# Minibinder mutations against UPF0178 protein GZ22_09360

The target was UPF0178 protein GZ22_09360, from Bacillaceae.

Target sequence: MKSHNPIVYVDADSCPVKQEIVSTCAAYHVPVQFVTTINHLSSDSDASWVVLDPVDQAVDWYILNHITPGSCVVTQDLALATLLTVKGVSVITPRGELITEEDADEILLRKHMRIQNQRQGKRIKGPSKLTAADRRRFLTIFSSYCRKMQESDESC

Starting binder sequence: DEEEEEEEIRELENKLKMLEVMMEQAAKAIKESDDKEYYERMYIRAAMRYRFIERLLREVRNQ

Predicted starting complex, target first:
């Protein structure tokens, strides 16, 4: 019995690991919801999609308002991640990084330094393209979370 | 460039607005919930995150 009805939420507007998420959630019977402002949907997906009006921060507000304790969120938006950890949810990046409450200050400081370096004319190189190694790391940590969610549901 | 910098600053400002809402929701839930400790902790965490971001924004705006 799912007393909290936990599900995986995906910030889908720029998610490069959608197929990995769909496959893993199906394998572990974990509910997943892809949240997007882009009206570009696959009709043959095993995943649930929510398409929002493209208003300011629509995806962020939706996810913040719908997550519950024990939920997992996949997002590249590290600033959003620092807010999600306030609510006690697990945040996993597409590169396979687990974001916890302890990480929030460092994430925000890095963003602050990026802004200051831009003002000083220093060019900070943006993140590289997602590699096969990145995808494998994501699969490892995401599968671990899906298994834990499955075990919690069965144990109760 | 200045457009990218302004967008990053605006992103942080939007997160402050979200944290304000989160604090209001937690404060209401403290009064109404059987799990007061959970919402009290959420309120404190949101307030701490708000003050941290606000300080960073103040430093950026002063340059």
């Amino acid at each position: 019995m799912k007393s909290h009805n936990p599900i995986v939420y995906v910030d889908a507007d720029s998610c490069p690991v959608k197929q990995e998420i769909v496959s893993t959630c199906a394998a572990y019977h974990v509910p997943v919801q892809f949240v997007t402002t882009i009206n570009h949907l696959s009709s043959d997906s095993d995943a649930s999609w929510v398409v929002l009006d493209p208003v300011d921060q629509a995806v962020d507000w939706y996810i913040l308002n719908h997550i519950t304790p024990g939920s997992c969120v996949v997002t590249q938006d590290l600033a959003l991640a620092t807010l999600l950890t306030v609510k006690g949810v697990s945040v996993i990046t597409p590169r396979g990084e687990l974001i916890t409450e302890e990480d929030a200050d460092e994430i925000l400081l890095r963003k602050h330094m990026r802004i200051q370096n831009q003002r000083q004319g220093k060019r900070i190189k943006g993140p590289s393209k997602l590699t096969a190694a990145d995808r494998r790391r994501f699969l490892t940590i995401f599968s671990s979370y899906c298994r834990k969610m499955q075990e919690s549901d069965e144990s109760c | 460039d200045e457009e990218e910098e302004e967008e990053e600053i605006r992103e942080l400002e939007n997160k402050l607005k979200m944290l304000e809402v989160m604090m209001e929701q937690a404060a209401k839930a403290i009064k109404e919930s059987d799990d007061k400790e959970y919402y009290e902790r959420m309120y404190i965490r949101a307030a701490m995150r708000y003050r941290f971001i606000e300080r960073l924004l103040r430093e950026v705006r002063n340059q």

All structures and binding changes described here were computed predictions, not measurements.

## Along the target's L108–R119 helix

Round 1 made E5->T and E11->G in the binder's first helix and L56->K in its second. The predicted outcome, compared with the starting sequence, was a large loss. E5 and E11 had formed salt bridges with target R119 and K111, and L56 had rested against target L108 and H112. The variant could not be placed reliably, but removing two acids and adding a lysine plausibly suited this basic stretch poorly. The starting design remained the parent sequence, which only a predicted gain would replace.

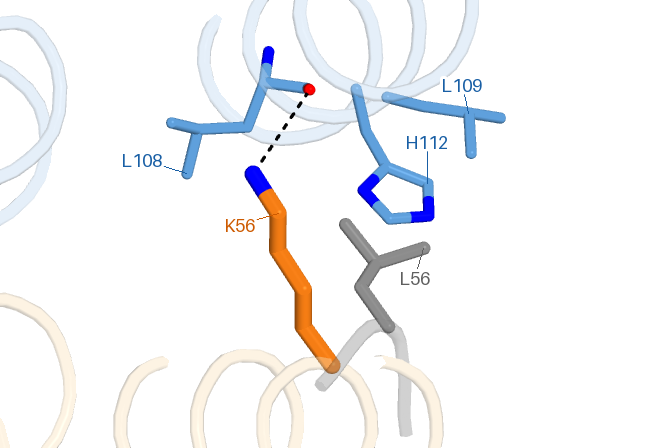
L56->K near target L108, L109 and H112, with the old side chain gray, the new one orange and target residues blue. Each close-up shows one of several predicted models, with close polar atoms joined by dashes; a bond that most other predictions lack is treated as absent in the text.

Round 2 paired E8->Y in the first helix with L56->I, and was best called neutral for predicted binding. Position 8 gave up a salt bridge with target R114 and lay against target K111 and I115, while I56 kept the leucine's partners. The added contact may have offset the lost charge pair.

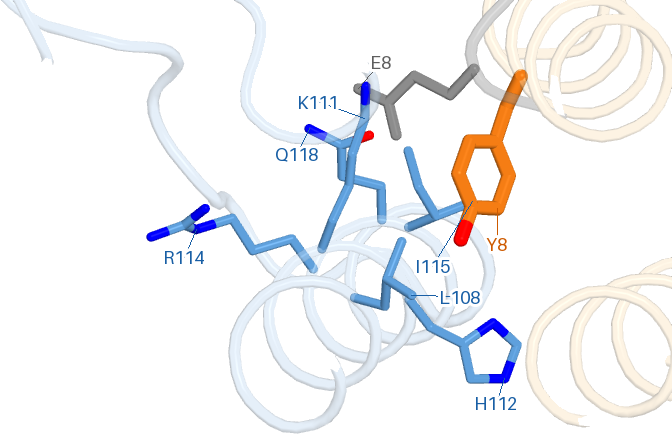
E8->Y beside target K111, H112, R114 and I115.

In round 3 it was E8->Y, I53->V and Q63->N that were tested, and predicted binding improved. This time the tyrosine lay against target K111, H112 and I115 and hydrogen-bonded to H112. The shorter V53 only grazed target L108, and the binder's last residue, N63, stayed peripheral. The new hydrogen bond offered a plausible explanation, though no mutation was tested alone. All three entered the parent sequence.

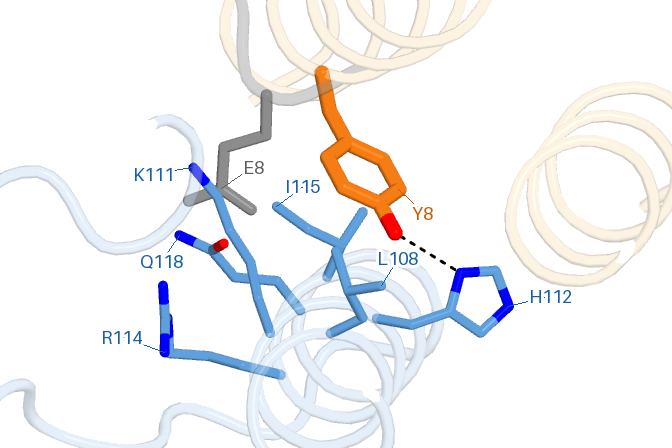
E8->Y among target L108, K111, H112 and I115.

Round 4 introduced Y8->F and N63->H, and the variant's modelled engagement with the target faded sharply. Phenylalanine kept the ring contacts but had no hydroxyl to bond with target H112, and binder E59 lost its hydrogen bond to that histidine too. H63 gained a hydrogen bond to target R119 as the backbone of binder V60 lost one. The polar contacts around target H112 may have mattered, but the terminal mutation could also have contributed.

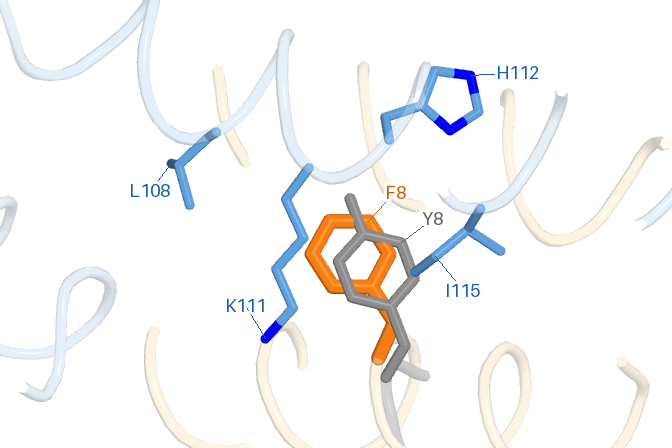
Y8->F beside target L108, K111, H112 and I115.

Round 5 put E4->K, L19->Y and F52->H on the binder; predicted affinity fell far below that of the parent sequence. E4 had touched target I115, L19 target L83, and F52 target D105 and L108. No dependable arrangement of the complex emerged, so the new contacts were unknown. Extra positive charge near a basic helix and more polar rings against two target leucines were both possible causes.

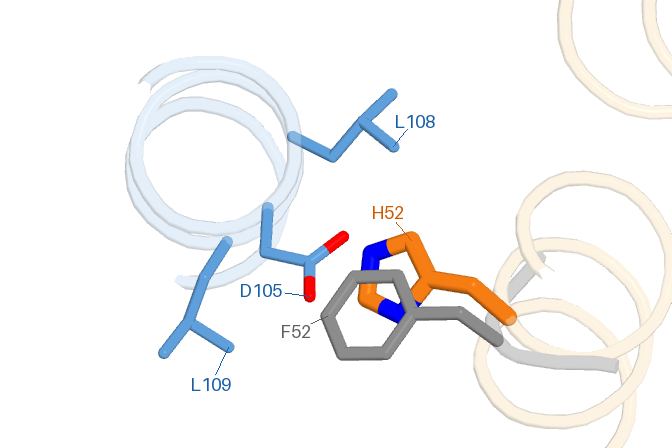
F52->H, overlaid on the earlier design's pose, with target D105, L108 and L109.

In round 6, Y8->I with L19->V was a large loss for predicted binding. Isoleucine touched target R114 and I115 but gave up the tyrosine's contacts with K111 and H112, including the hydrogen bond. V19 still reached target L83, while binder K15 lost its hydrogen bonds to target A79 and T82. Two shorter, branched side chains may have seated the first helix less well.

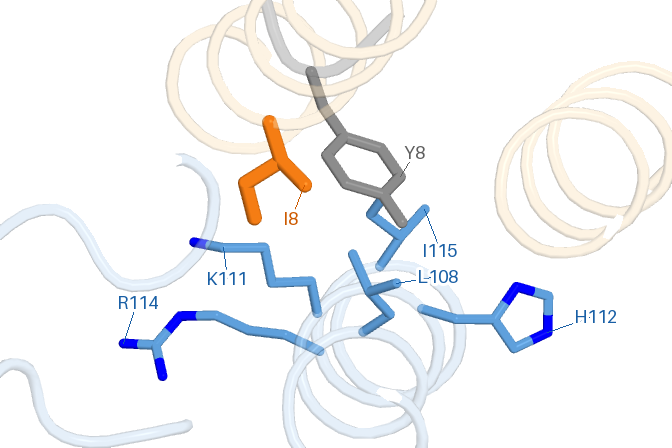
Y8->I with target K111, H112, R114 and I115.

Round 7 combined Y8->A, M18->Q and E59->G. Against the parent sequence, the computed outcome was a large loss. Both hydrogen-bond partners of target H112 were removed, and a polar amide replaced the methionine that had lain against target W61, L64 and L83. Glycine could also have loosened the second helix. The variant's placement was too uncertain to separate these explanations.

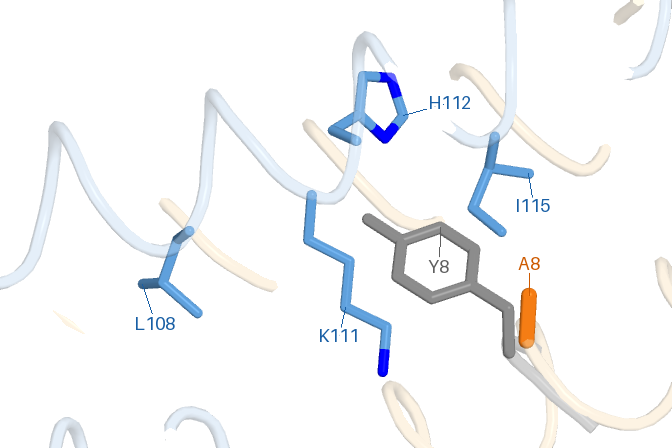
Y8->A, superimposed on the earlier design's pose, near target K111, H112 and I115.

Round 8 brought E5->L, E11->A and L19->A, a losing combination for predicted binding. L5 still touched target R119 but could not form the salt bridge. A11 lost the glutamate's salt bridge with target K111, and A19 scarcely reached target L83. Although leucine and alanine both favor helices, they seemed to offer the target less charge pairing and less nonpolar contact here.

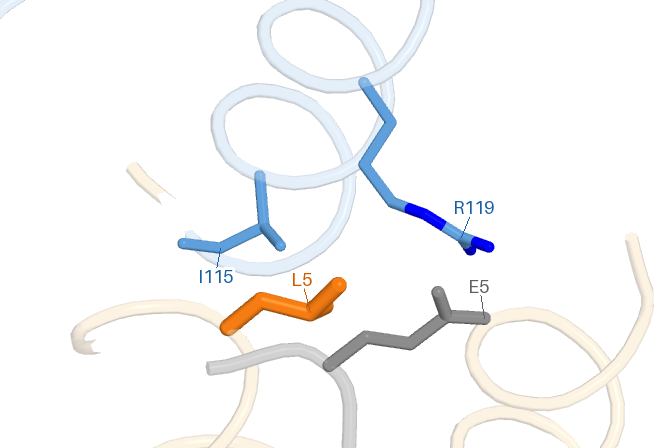
E5->L next to target I115 and R119.

In round 9 it was the turn of E4->A, L19->K and R49->W, and predicted binding worsened greatly. From the second helix, R49 had hydrogen-bonded to target T85 and the T82 backbone and formed a salt bridge with target D105. Tryptophan was unlikely to reproduce that network, and K19 put a charge where leucine had met target L83. Either could have been costly, but the variant had no trustworthy bound structure to inspect.

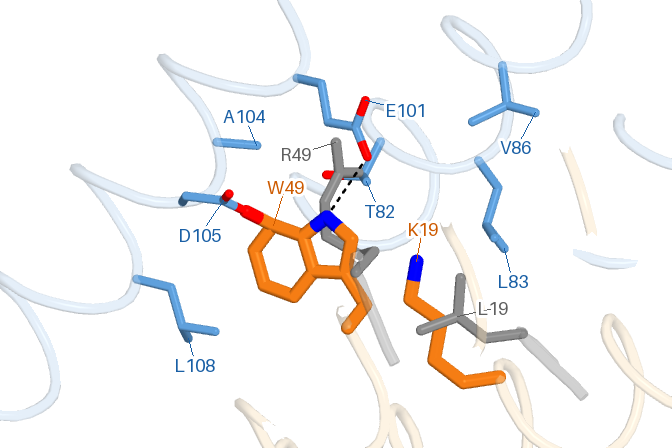
R49->W and L19->K with target T82, L83, V86 and D105.

Round 10 made Y8->D, V21->A and L56->I, and expected engagement with the target faded. D8 formed salt bridges with target K111 and R114 but no longer contacted H112. A21 still touched target W61, and I56 kept the leucine's partners. The new charge pairs apparently did not make up for the missing tyrosine, though the other two mutations may have shared the cost.

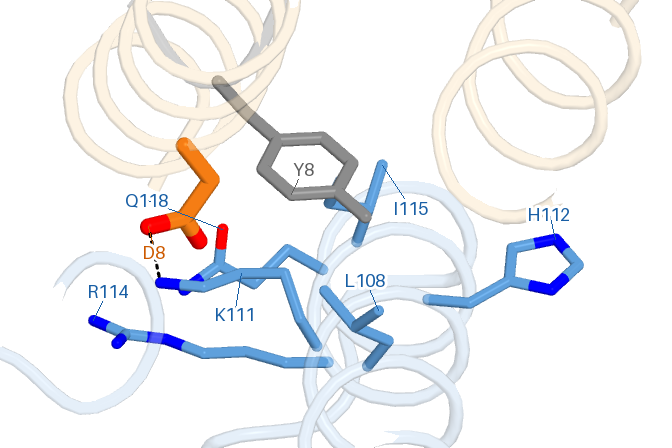
Y8->D among target K111, H112, R114 and I115.

Round 11 placed E5->W and V21->I on the binder; predicted affinity roughly matched that of the parent sequence. Tryptophan lost the salt bridge with target R119 but lay against both that arginine and target I115, possibly an even trade. I21 met target W61 as valine had. Neither mutation was kept.

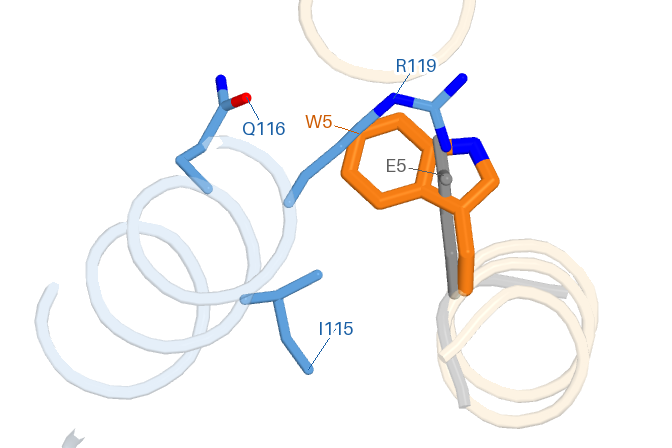
E5->W beside target I115, Q116 and R119.

In round 12, V21->I with N63->Q was predicted to be binding-neutral. I21 again preserved the contact with target W61. Position 63, previously just brushing target R119, now made a backbone hydrogen bond with it. Chain ends are often mobile, which might explain why the added bond brought no evident benefit.

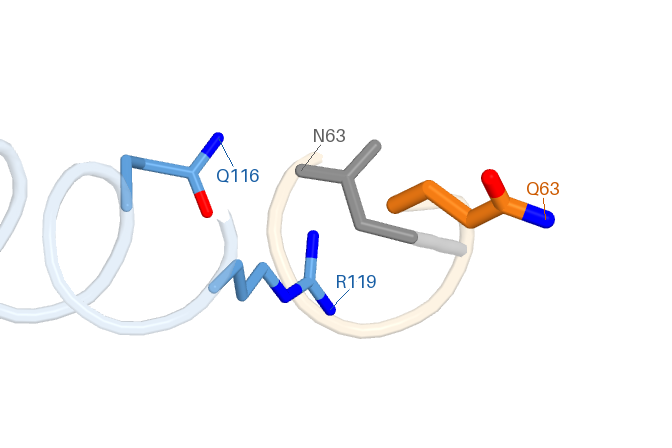
N63->Q near target Q116 and R119.

## Around target V86, K87 and E101

Round 13 changed two neighbors in the second helix, R45->Q and A46->L. Relative to the parent sequence, the predicted result was a large loss. R45 had lain against target V86 and formed a salt bridge with target E101, whereas the shorter, neutral glutamine hardly reached either. L46 gained contact with target V86, but binder M22 lost its own, and binder Y38 lost its hydrogen bond to the target K87 backbone. The missing charge, crowding by leucine, or both may have been responsible.

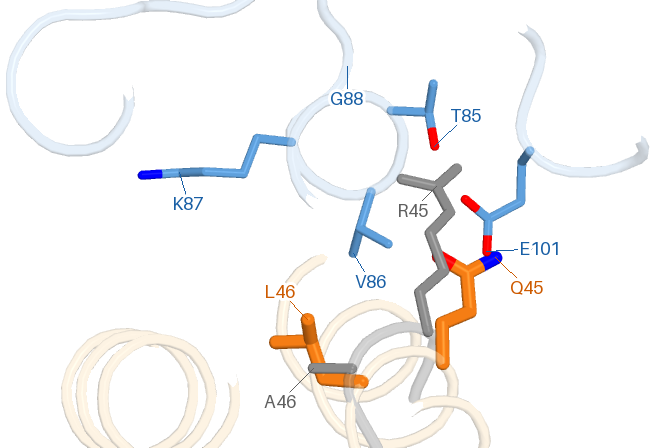
R45->Q and A46->L with target V86, K87 and E101.

Round 14 tried M22->Y and M42->V, one in each helix, and the pair counted as a loser for predicted binding. Y22 retained contacts with target L64, V86 and K87 but not L83, and V42 fell almost out of reach of target K87. Flexible methionines may have followed this surface better than a rigid ring and a short branched side chain.

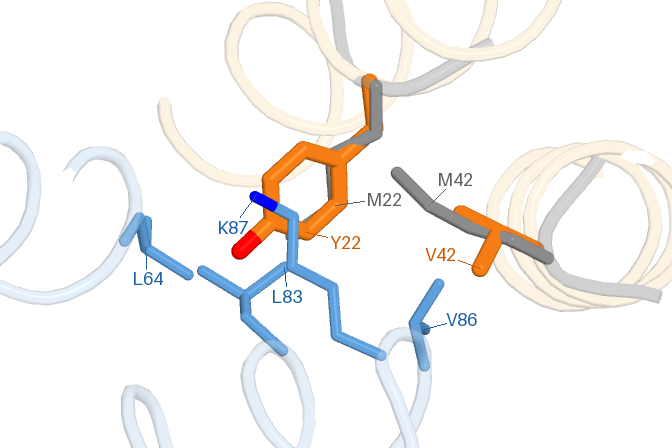
M22->Y and M42->V beside target L64, L83, V86 and K87.

## Across target Q57, L83 and D105

In round 15 it was N14->Y, L56->N and N63->H that changed, and modelled binding worsened. Y14 kept the contact with target Q57 and added one with L83, while H63 only skimmed target Q116. N56 still touched target H112 but lost L108. Giving up that leucine-to-leucine contact may have outweighed anything the new ring supplied.

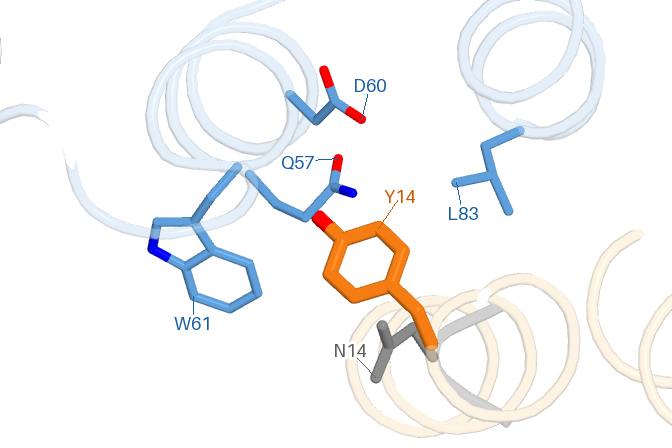
N14->Y near target Q57, D60, W61 and L83.

Round 16 introduced N14->T and Q25->N in the first helix, and predicted engagement remained about steady. Threonine, another small polar residue, touched target Q57 as asparagine had. Q25 had only grazed target N65, so little seemed to be lost when the shorter N25 made no consistent contact.

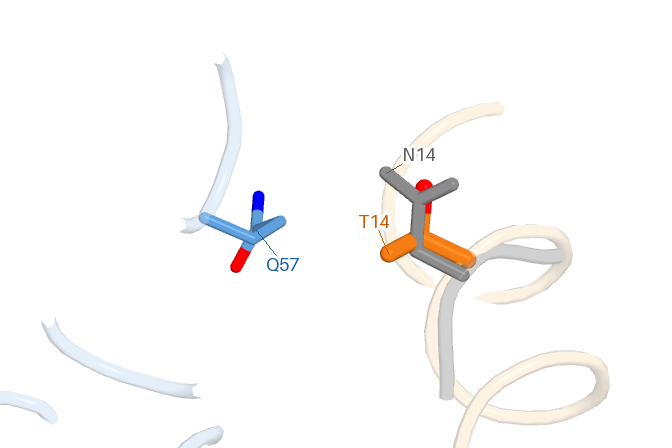
N14->T beside target Q57.

Round 17 put R49->D and N63->R on the binder; computed affinity dropped steeply relative to the parent sequence. D49 lost the hydrogen bonds to target T82 and T85 and set a negative charge near target D105, formerly a salt-bridge partner. R63 lay against target R119. The charge reversal at position 49 was the likelier cause, in keeping with round 9, although it was not isolated.

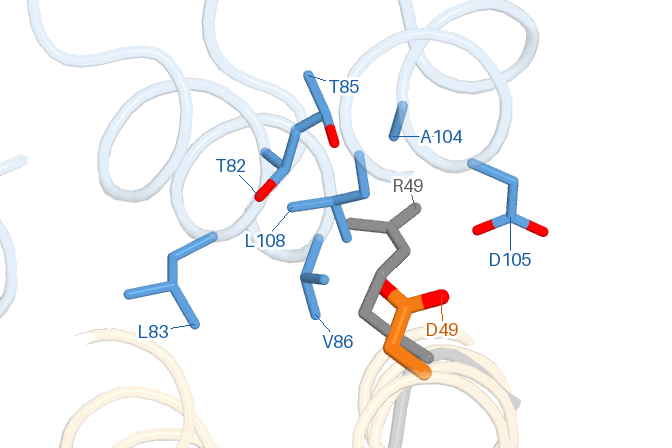
R49->D among target T82, T85, V86 and D105.

In round 18, K15->M with M18->I was a gain for predicted binding. In the middle of the first helix, K15 had hydrogen-bonded to target T82 and the A79 backbone while lying against target L83 and L108. Methionine gave up those bonds and made nonpolar contacts with target A79, L83 and L108. I18 kept target W61, L64 and L83 but no longer touched Q57. Removing a charge from these hydrophobic surroundings plausibly helped, as might the isoleucine's shape. Both mutations joined the parent sequence.

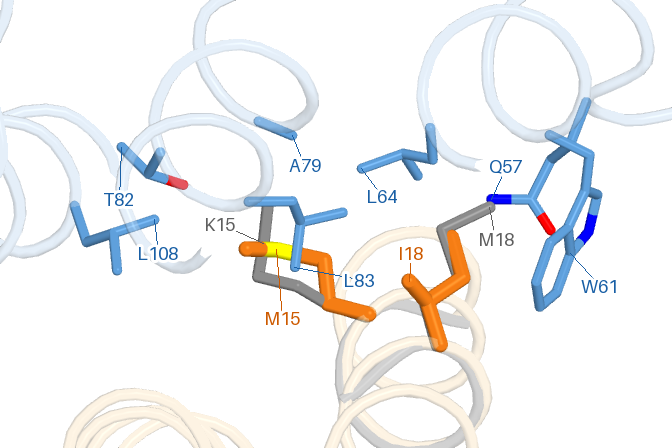
M18->I and K15->M with target W61, L64, A79, L83 and L108.

Round 19 made E4->L, N14->A and F52->L. Compared with the updated parent sequence, the predicted outcome was a wash. L4 lost a salt bridge with target R114 but still touched I115, A14 still met target Q57, and L52 retained target D105 and L108. These positions appeared to tolerate side chains that preserved their packing, and none of the mutations was kept.

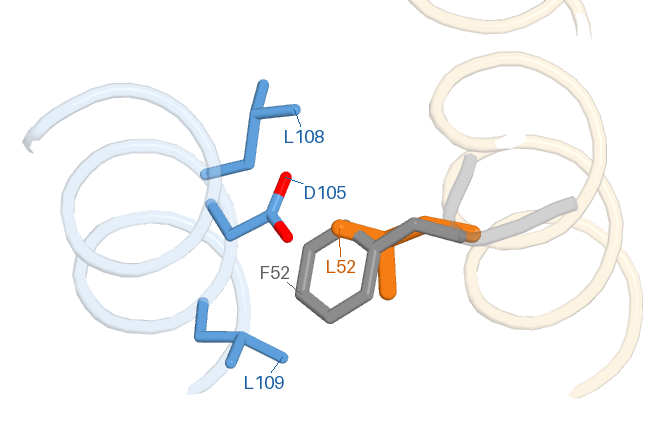
F52->L next to target D105, L108 and L109.

## The whole interface

The best design came from round 18 and carried E8->Y, K15->M, M18->I, I53->V and Q63->N. It was predicted to bind far better than the starting design, with a confidently modelled interface.

Final binder sequence: DEEEEEEYIRELENMLKILEVMMEQAAKAIKESDDKEYYERMYIRAAMRYRFVERLLREVRNN

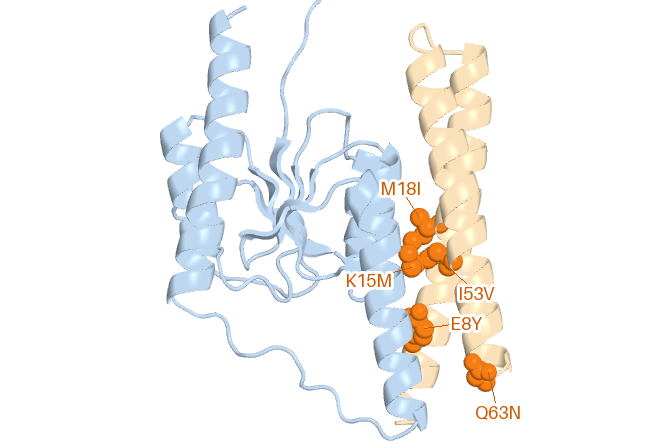
The final complex, with the target pale blue, the binder pale orange and side chains that differ from the start as orange spheres.

The predictions favored a nonpolar center on the binder. M15, I18, L19, V21 and M22 covered the target surface formed by W61, L64, A79, L83 and V86, while binder F52 and L56 met target L108. Around that center they favored specific polar partners: binder Y8 and E59 hydrogen-bonding to target H112, binder R45 pairing with target E101, and binder R49 engaging target T82, T85 and D105. Binder Y38 and M42 held the edge at target K87, and glutamates at binder positions 4, 5 and 11 faced target R114, R119 and K111.

Because mutations always came in groups, the preferences of single positions remained inferences. Binder positions 4, 5, 14, 21, 25, 52 and 63 each accepted some substitution with little predicted change. The predictions favored keeping tyrosine at 8, leucine at 19 and arginine at 45 and 49, with hydrophobic side chains at 15 and 18. They disfavored designs that put polar or charged residues at 18, 19 or 56, or an acid opposite target D105.